# Fitting a nanobody to arachnid profilin

A tyrosine on a helix near the end of the target chain is the landmark of this site, offering a ring to pack against and a hydroxyl for hydrogen bonding. It belongs to an arachnid profilin, a small actin-binding protein.

Target sequence: MSWQSYVDNQICPNVQCNLAVIANIQDGAVWAKFEKDDRKINPSEMKTIAETITNNPEKFLETGIIIGGEKYICIQADNQLVRGRRGSSALCIVATNTCLLAAATIDGFPPGQLNNVIEKLGDYLRSNNY

Starting nanobody: QWQLVESGGGLVQAGGSLRLSCTASGFTVSNYVMAWYRQTAGNEREWVAFITSYGFIFYAKSVKGRFTISRDNAKNTVYLQMNSLKPEDTAVYYCATGPDLPPDVKIDHWGQGTPVTVSS

Predicted structure:
């Protein structure tokens, strides 16, 4: 079993996404990912996200969220949850004590379904002290 | 005190189906990871499928799309529905349990195993 199993079994089957990632909350180091439609997750993007969500999540409302080379408008942000939009594409980021979970949808996928999948996975990890 | 009892194994032709059952006693299956492993002679046990306490389900790549794990909390029982069976699925199948330890599990208890033979 691996973090890639979580991306492949819990995220990608339930969300039509063009990126998904599980990373270390401390430094943004990528443990597992899915990339589609020429989206590439940059280590510096993940480090910035990890630092910002931990230290000053309100900054996302000023700067937006840059992930996979694209900028999302931040809709809401706190130390555990960041939601963003880019046109009809949605982004959800959840932080636990140990990891970041993120996915961004293709155009037109329901944001509520994305949020439910990512946030429920975050709840599971937190219930196991992750 | 914790016990896992597998049943439902047997001989089946390739392309056929079997349903394995694992009945637990001493604990509640919905509070732990419930898993199926399998073992061929001379090899280590390999993971097949598991269902977490939250109900998340994982399959090994070799069985994905053919096998289905499910849980019946009223009977304290976990099932493995095995469809489109192949000769390489021949193994002793073990039910197992332990606490969630993302991204993995820690197996604390094993059943006795139920043999499955898939003939061509």
């Amino acid at each position: 079993m691996s973090w890639q199993s979580y991306v492949d079994n819990q995220i990608c089957p339930n969300v039509q996404c063009n990126l998904a990632v599980i990373a270390n909350i401390q430094d943004g180091a990528v443990w597992a990912k899915f990339e589609k439609d020429d989206r590439k997750i940059n280590p510096s993007e993940m480090k910035t996200i990890a630092e910002t969500i931990t230290n000053n999540p309100e900054k996302f409302l000023e700067t937006g969220i840059i992930i996979g080379g694209e900028k999302y408008i931040c809709i809401q942000a706190d130390n555990q949850l960041v939601r963003g939009r880019r046109g009809s594409s949605a982004l959800c980021i959840v932080a636990t004590n140990t990891c970041l979970l993120a996915a961004a949808t293709i155009d037109g996928f329901p944001p509520g379904q994305l949020n439910n999948v990512i946030e429920k996975l975050g709840d599971y990890l937190r219930s196991n002290n992750y | 005190q914790w016990q896992l009892v597998e049943s439902g194994g047997g001989l089946v032709q390739a392309g056929g189906s079997l349903r394995l059952s694992c009945t637990a006693s001493g604990f509640t299956v919905s509070n732990y990871v419930m898993a199926w492993y399998r073992q061929t002679a001379g090899n280590e046990r390999e993971w097949v499928a598991f269902i977490t306490s939250y109900g998340f389900i994982f399959y090994a790549k070799s069985v994905k799309g053919r096998f289905t794990i499910s849980r019946d909390n009223a009977k304290n029982t976990v099932y493995l529905q095995m469809n489109s069976l192949k000769p390489e699925d021949t193994a002793v199948y073990y039910c197992a349990t332990g606490p969630d330890l993302p991204p993995d599990v820690k197996i604390d208890h094993w059943g006795q195993g139920t043999p499955v033979t898939v003939s061509s």

Numbering runs sequentially along each chain, not by an antibody scheme. That tyrosine is target Tyr124, and the site also takes in profilin's N-terminus and first helix. The nanobody approaches mainly through its CDR2 and CDR3 loops. All structures and binding effects here are computed predictions rather than laboratory measurements. Each variant is built from the working design, the best nanobody so far.

## 1. Asp100Glu

Against the starting design, Asp100Glu likely ties on predicted binding. This CDR3 aspartate hydrogen-bonds to target Tyr124 and rests against target Asn128. The longer glutamate keeps those contacts and adds a hydrogen bond to the asparagine, with no evident benefit. The edit is not kept.

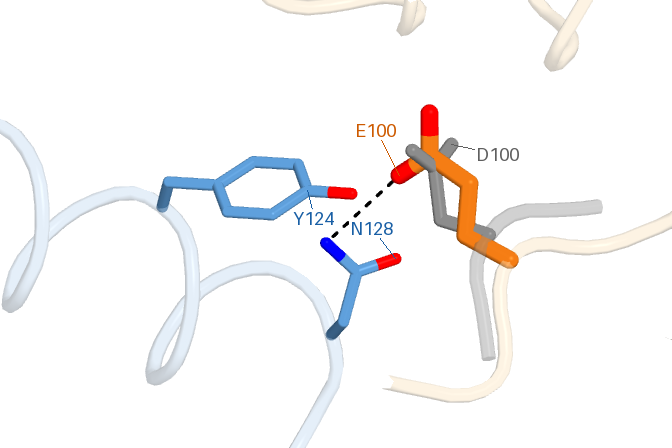
Asp100Glu beside target Tyr124 and Asn128, with the old side chain gray, the new one orange and target residues blue. Dashes in these pictures mark polar contacts in a single prediction; only those that persist from model to model count as bonds in the text.

## 2. Thr52Leu + Tyr54Ala + Asp100Glu

Next to the working design, this variant is predicted to bind better. In CDR2, Leu52 meets target Tyr124 as threonine did, but with a larger nonpolar side chain. Ala54 still touches that tyrosine while giving up target Asp123 and Ser127. Binder Glu100 keeps the hydrogen bond to the tyrosine but leaves target Asn128, and binder Asp104 loses target Met1.

Better packing by leucine may outweigh these losses, though the gain cannot be assigned to one edit. All three are carried forward.

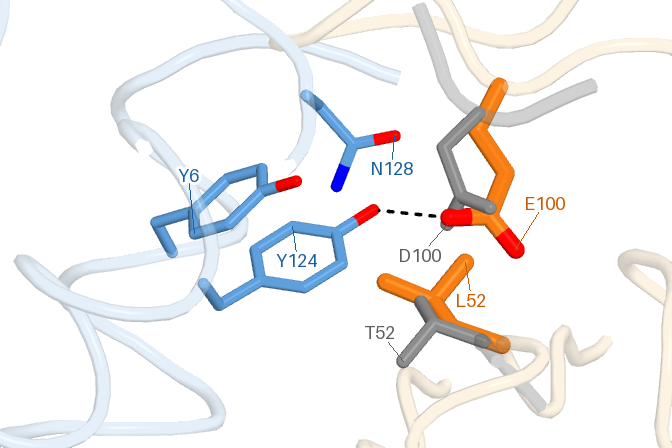
Asp100Glu and Thr52Leu with target Tyr6, Tyr124 and Asn128.

## 3. Glu100Ser + Pro102Ala + Pro103Gly

The prediction marks these CDR3 edits as strongly affinity-reducing. In the working design, binder Pro102 lies against target Leu125 and Tyr130, with a backbone hydrogen bond to the latter, while binder Pro103 covers target Ser2, Trp3 and Tyr6. The variant cannot be placed reliably. Removing the prolines may loosen the loop, and serine may fall short of target Tyr124.

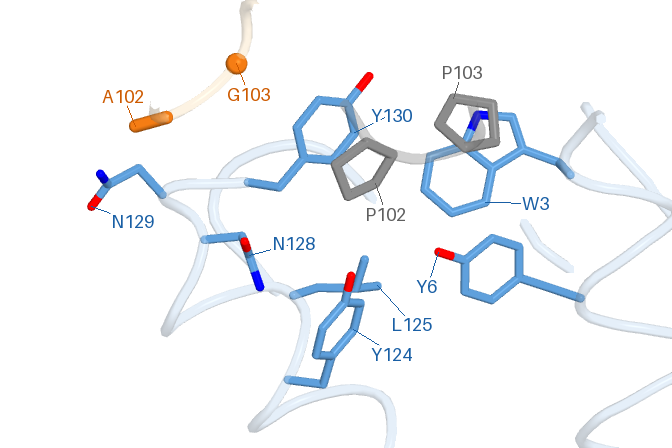
Pro102Ala and Pro103Gly laid onto the earlier pose, near target Trp3, Tyr6, Leu125 and Tyr130.

## 4. Leu52Ile + Ala54Gly + Phe56Leu

These edits severely compromise predicted affinity. All three CDR2 positions previously touch target Tyr124, and binder Phe56 also reaches target Gln10, Lys120 and Leu121. No dependable bound arrangement emerges afterward. Altered branching, a more flexible backbone and the loss of an aromatic ring could each disturb the fit.

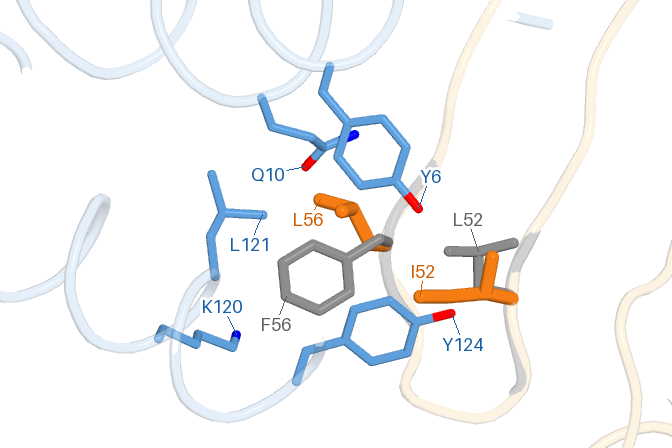
Phe56Leu and Leu52Ile laid onto the earlier pose, near target Gln10, Lys120, Leu121 and Tyr124.

## 5. Tyr59Gln + Pro102Leu + Pro103Trp

In modelled binding, this variant is a large step backward. Before the edits, binder Tyr59 makes a backbone hydrogen bond to target Asn9, and the prolines sit against both ends of the target chain. The new contacts are too uncertain to describe. Larger replacements for the prolines fare as poorly as smaller ones, suggesting that shape matters, although both variants carry another edit.

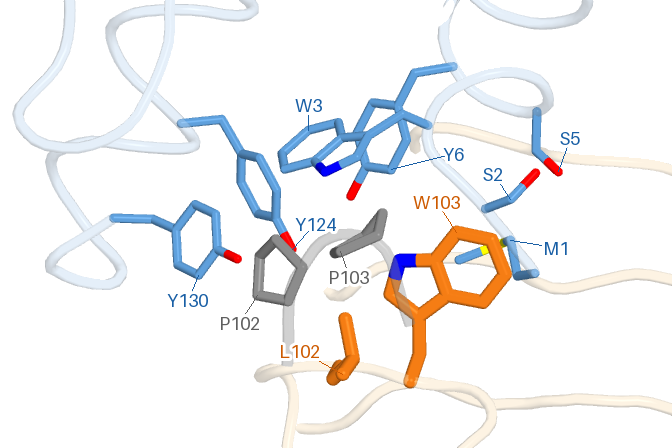
Pro102Leu and Pro103Trp laid onto the earlier pose, near target Ser2, Trp3, Tyr6 and Tyr130.

## 6. Ile57His

Against the working design, Ile57His likely loses on predicted binding. This CDR2 position hydrogen-bonds to target Gln10 through its backbone, and histidine preserves the bond, so the contacts do not explain the loss. Isoleucine may support the local fold better, and it stays.

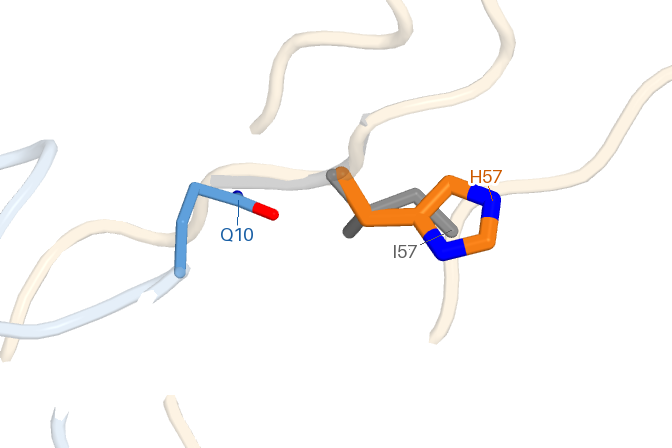
Ile57His beside target Gln10.

## 7. Tyr32Asn

The Tyr32Asn variant is expected to bind better than the working design. Neither side chain at this CDR1 position makes lasting contact with profilin, which leaves the gain without a direct explanation. An effect on the neighboring loops is possible. Asn32 joins the working design.

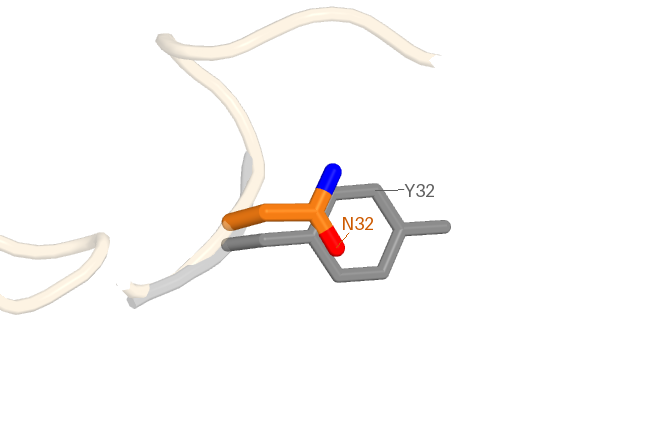
Tyr32Asn, with no target residue near enough to draw.

## 8. Phe56Ser + Phe58Gln + Glu100Leu

This combination is computed to be sharply affinity-reducing. In the working design, binder Phe56 bridges target Gln10, Leu121 and Tyr124, while binder Phe58 lies among target Met1, Ser5, Tyr6, Asn9 and Gln10. The variant has no trustworthy placement. Polar replacements probably strip away useful packing surface, and a leucine side chain cannot reproduce glutamate's hydrogen bond to target Tyr124.

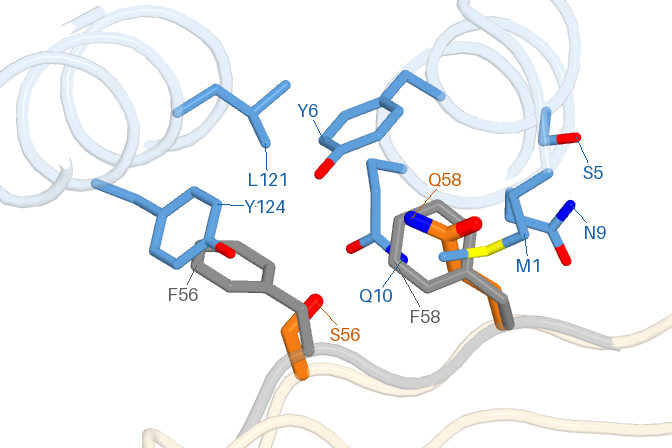
Phe58Gln and Phe56Ser laid onto the earlier pose, near target Met1, Tyr6, Gln10 and Tyr124.

## 9. Leu52Ser

Leu52Ser greatly weakens predicted affinity. Serine still touches target Tyr124, as leucine does, but it is small and polar. Because this edit stands alone, it gives good reason to infer that the tyrosine favors a substantial nonpolar partner here. Keeping a contact does not guarantee keeping its value.

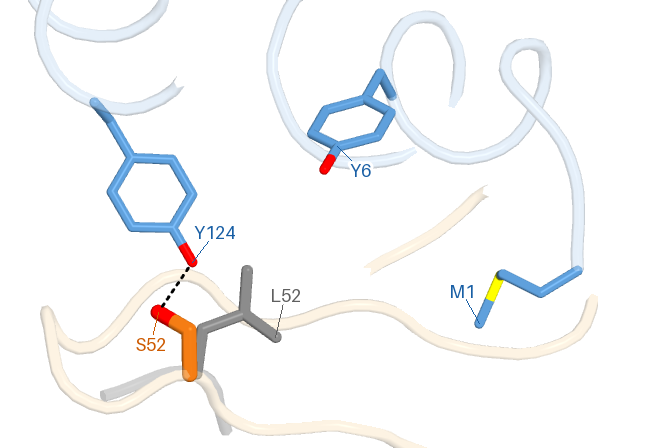
Leu52Ser with target Met1, Tyr6 and Tyr124.

## 10. Val33Ala + Ser53Thr + Leu101Arg

In predicted binding, this variant improves on the working design. Binder positions 33 in CDR1 and 53 in CDR2 have no persistent contact with profilin before or after. In CDR3, Arg101 only grazes target Tyr130, as leucine did. The contacts do not account for the gain or single out an edit. All three are carried forward.

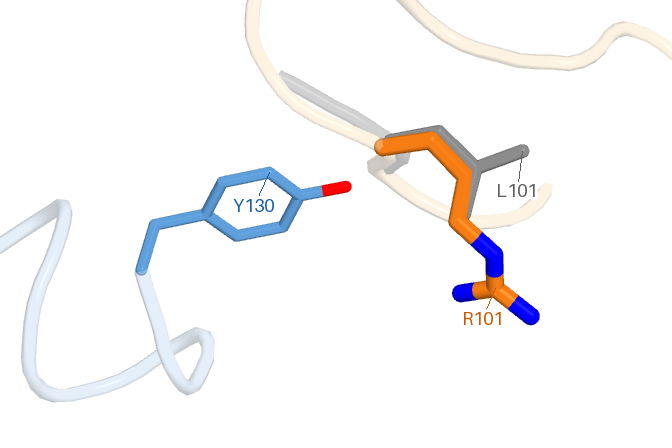
Leu101Arg beside target Tyr130.

## 11. Leu52Phe + Ala54Tyr + Phe58Tyr

Against the working design, this set likely loses heavily on computed binding. It enlarges both binder residues 52 and 54, which rest on target Tyr124, and adds a hydroxyl to the ring lying against profilin's first helix. Crowding is a plausible cause, but the variant's binding position is too uncertain to confirm it.

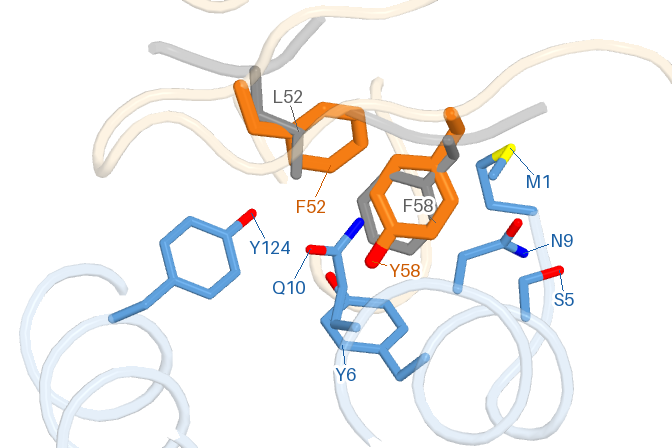
Phe58Tyr and Leu52Phe with target Met1, Tyr6, Asn9, Gln10 and Tyr124.

## 12. Leu52Thr + Ile57Leu + Arg101Thr

Next to the working design, this variant is modelled to bind far worse. Binder Thr52 still meets target Tyr124, Leu57 retains the backbone bond to target Gln10, and Thr101 brushes target Tyr130. Binder Pro102 even gains a backbone hydrogen bond to that last residue. Reduced nonpolar surface at position 52 would agree with the serine result, though the other edits may contribute.

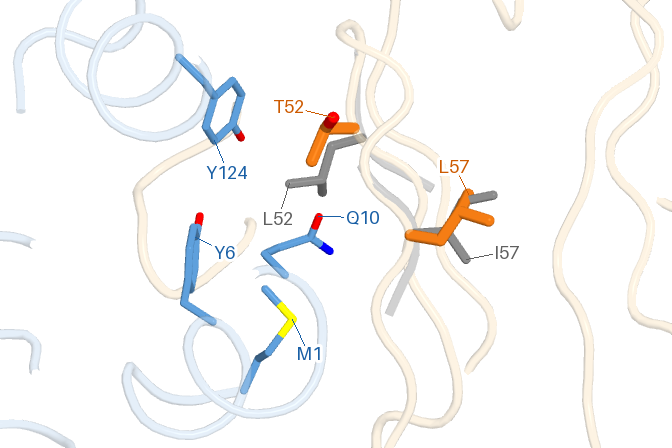
Leu52Thr and Ile57Leu with target Met1, Tyr6, Gln10 and Tyr124.

## 13. Ile57His + Phe58Thr + Tyr59Glu

The prediction classes these edits as strongly affinity-reducing. This CDR2 stretch normally follows profilin's first helix, with backbone bonds to target Gln10 and Asn9 flanking the binder's Phe58 ring. No convincing complex emerges for the variant. Ile57His is already unfavorable alone, and losing the ring probably adds to the cost.

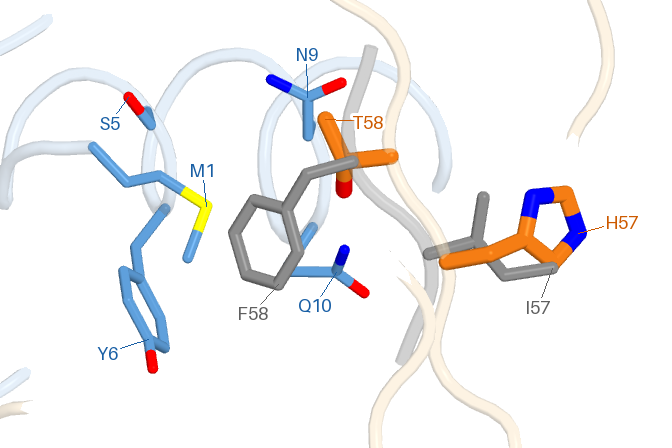
Phe58Thr and Ile57His laid onto the earlier pose, near target Met1, Ser5, Tyr6, Asn9 and Gln10.

## 14. Phe58Ser

Phe58Ser alone severely compromises expected affinity. Phenylalanine spreads across target Met1, Ser5, Tyr6, Asn9 and Gln10, whereas the serine variant cannot be positioned with confidence. With no accompanying edit, the result points to this ring as an anchor on the first helix.

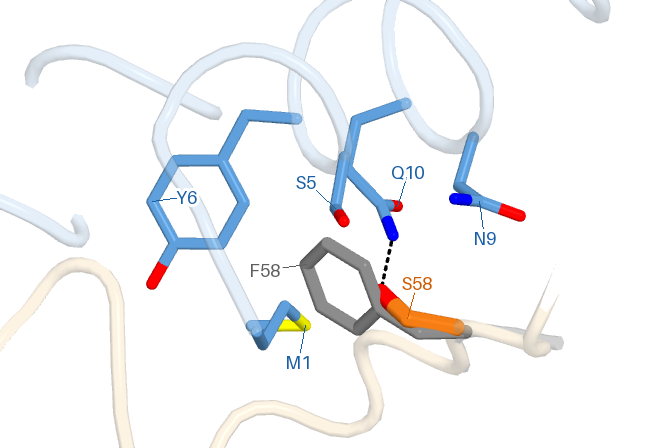
Phe58Ser with target Met1, Ser5, Tyr6, Asn9 and Gln10.

## 15. Leu52Val + Ile57Leu + Arg101Ser

For predicted binding, this variant is a step backward. Binder Val52 stays against target Tyr124, Leu57 keeps the backbone bond to target Gln10, and Ser101 skims target Tyr130, to which binder Pro102 again gains a backbone bond. The loss is milder than in variant 12, perhaps because valine is less polar than threonine, but position 101 also differs.

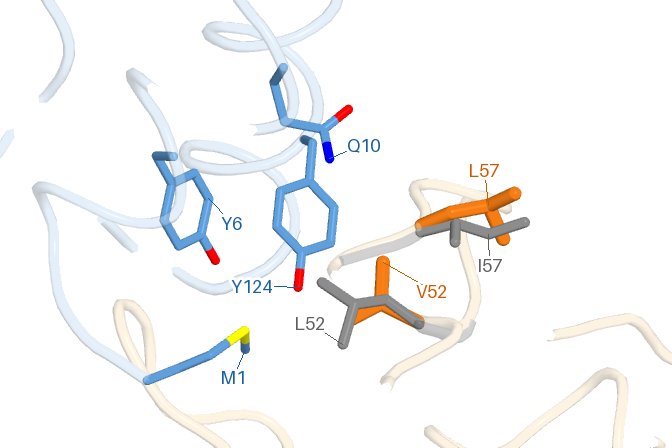
Leu52Val and Ile57Leu with target Met1, Tyr6, Gln10 and Tyr124.

## 16. Ala33Val + Ala54Tyr + Glu100Asp

Against the working design, these returns to starting residues likely lose by a wide margin on predicted binding. Binder Val33 makes no stable contact, Tyr54 adds target Ser127 to its contact with target Tyr124, and Asp100 keeps the hydrogen bond to that tyrosine. No lost contact explains the drop. Aspartate and glutamate tie in variant 1, which hints at positions 33 or 54, but the surrounding sequence has since changed.

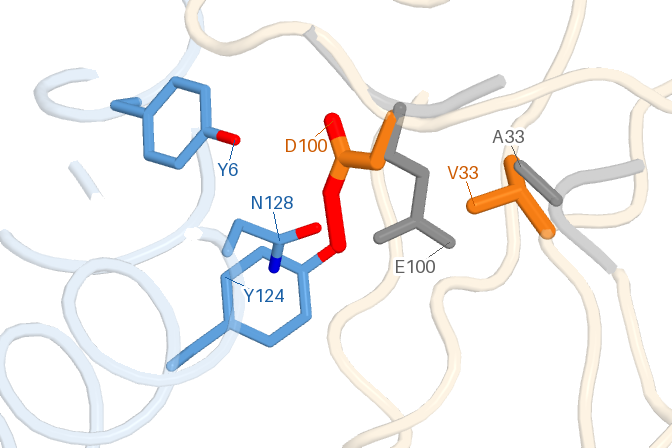
Glu100Asp and Ala33Val with target Tyr6, Tyr124 and Asn128.

## What this target wants from a binder

The best design is variant 10, predicted to bind far better than the start and modelled with a confident interface. It carries Tyr32Asn + Val33Ala + Thr52Leu + Ser53Thr + Tyr54Ala + Asp100Glu + Leu101Arg.

Final nanobody: QWQLVESGGGLVQAGGSLRLSCTASGFTVSNNAMAWYRQTAGNEREWVAFILTAGFIFYAKSVKGRFTISRDNAKNTVYLQMNSLKPEDTAVYYCATGPERPPDVKIDHWGQGTPVTVSS

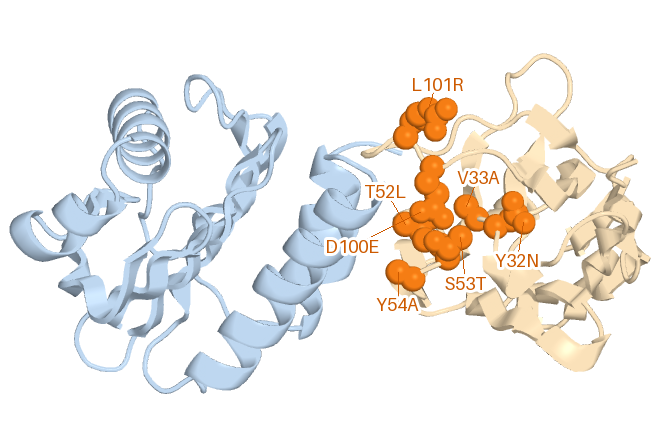
The final complex, with profilin pale blue, the nanobody pale orange and side chains that differ from the start as orange spheres.

The predictions favor a nonpolar CDR2 face spanning profilin's two terminal helices. The clearest cases are binder Leu52 against target Tyr124 and binder Phe58 against the first helix. Isoleucine is preferred to histidine at binder position 57, whose backbone bonds to target Gln10.

Combined edits give less direct support for the binder's aromatic Phe56, small Ala54 and rigid Pro102 and Pro103. Either acidic residue at binder position 100 can hydrogen-bond to target Tyr124. Away from the main contacts, the predictions favor binder Asn32 and, as a group, Ala33, Thr53 and Arg101.

They disfavor small polar side chains at binder positions 52 and 58, replacing both CDR3 prolines, and enlarging several CDR2 residues at once. At this site, well-fitted packing appears to matter more than an extra hydrogen bond.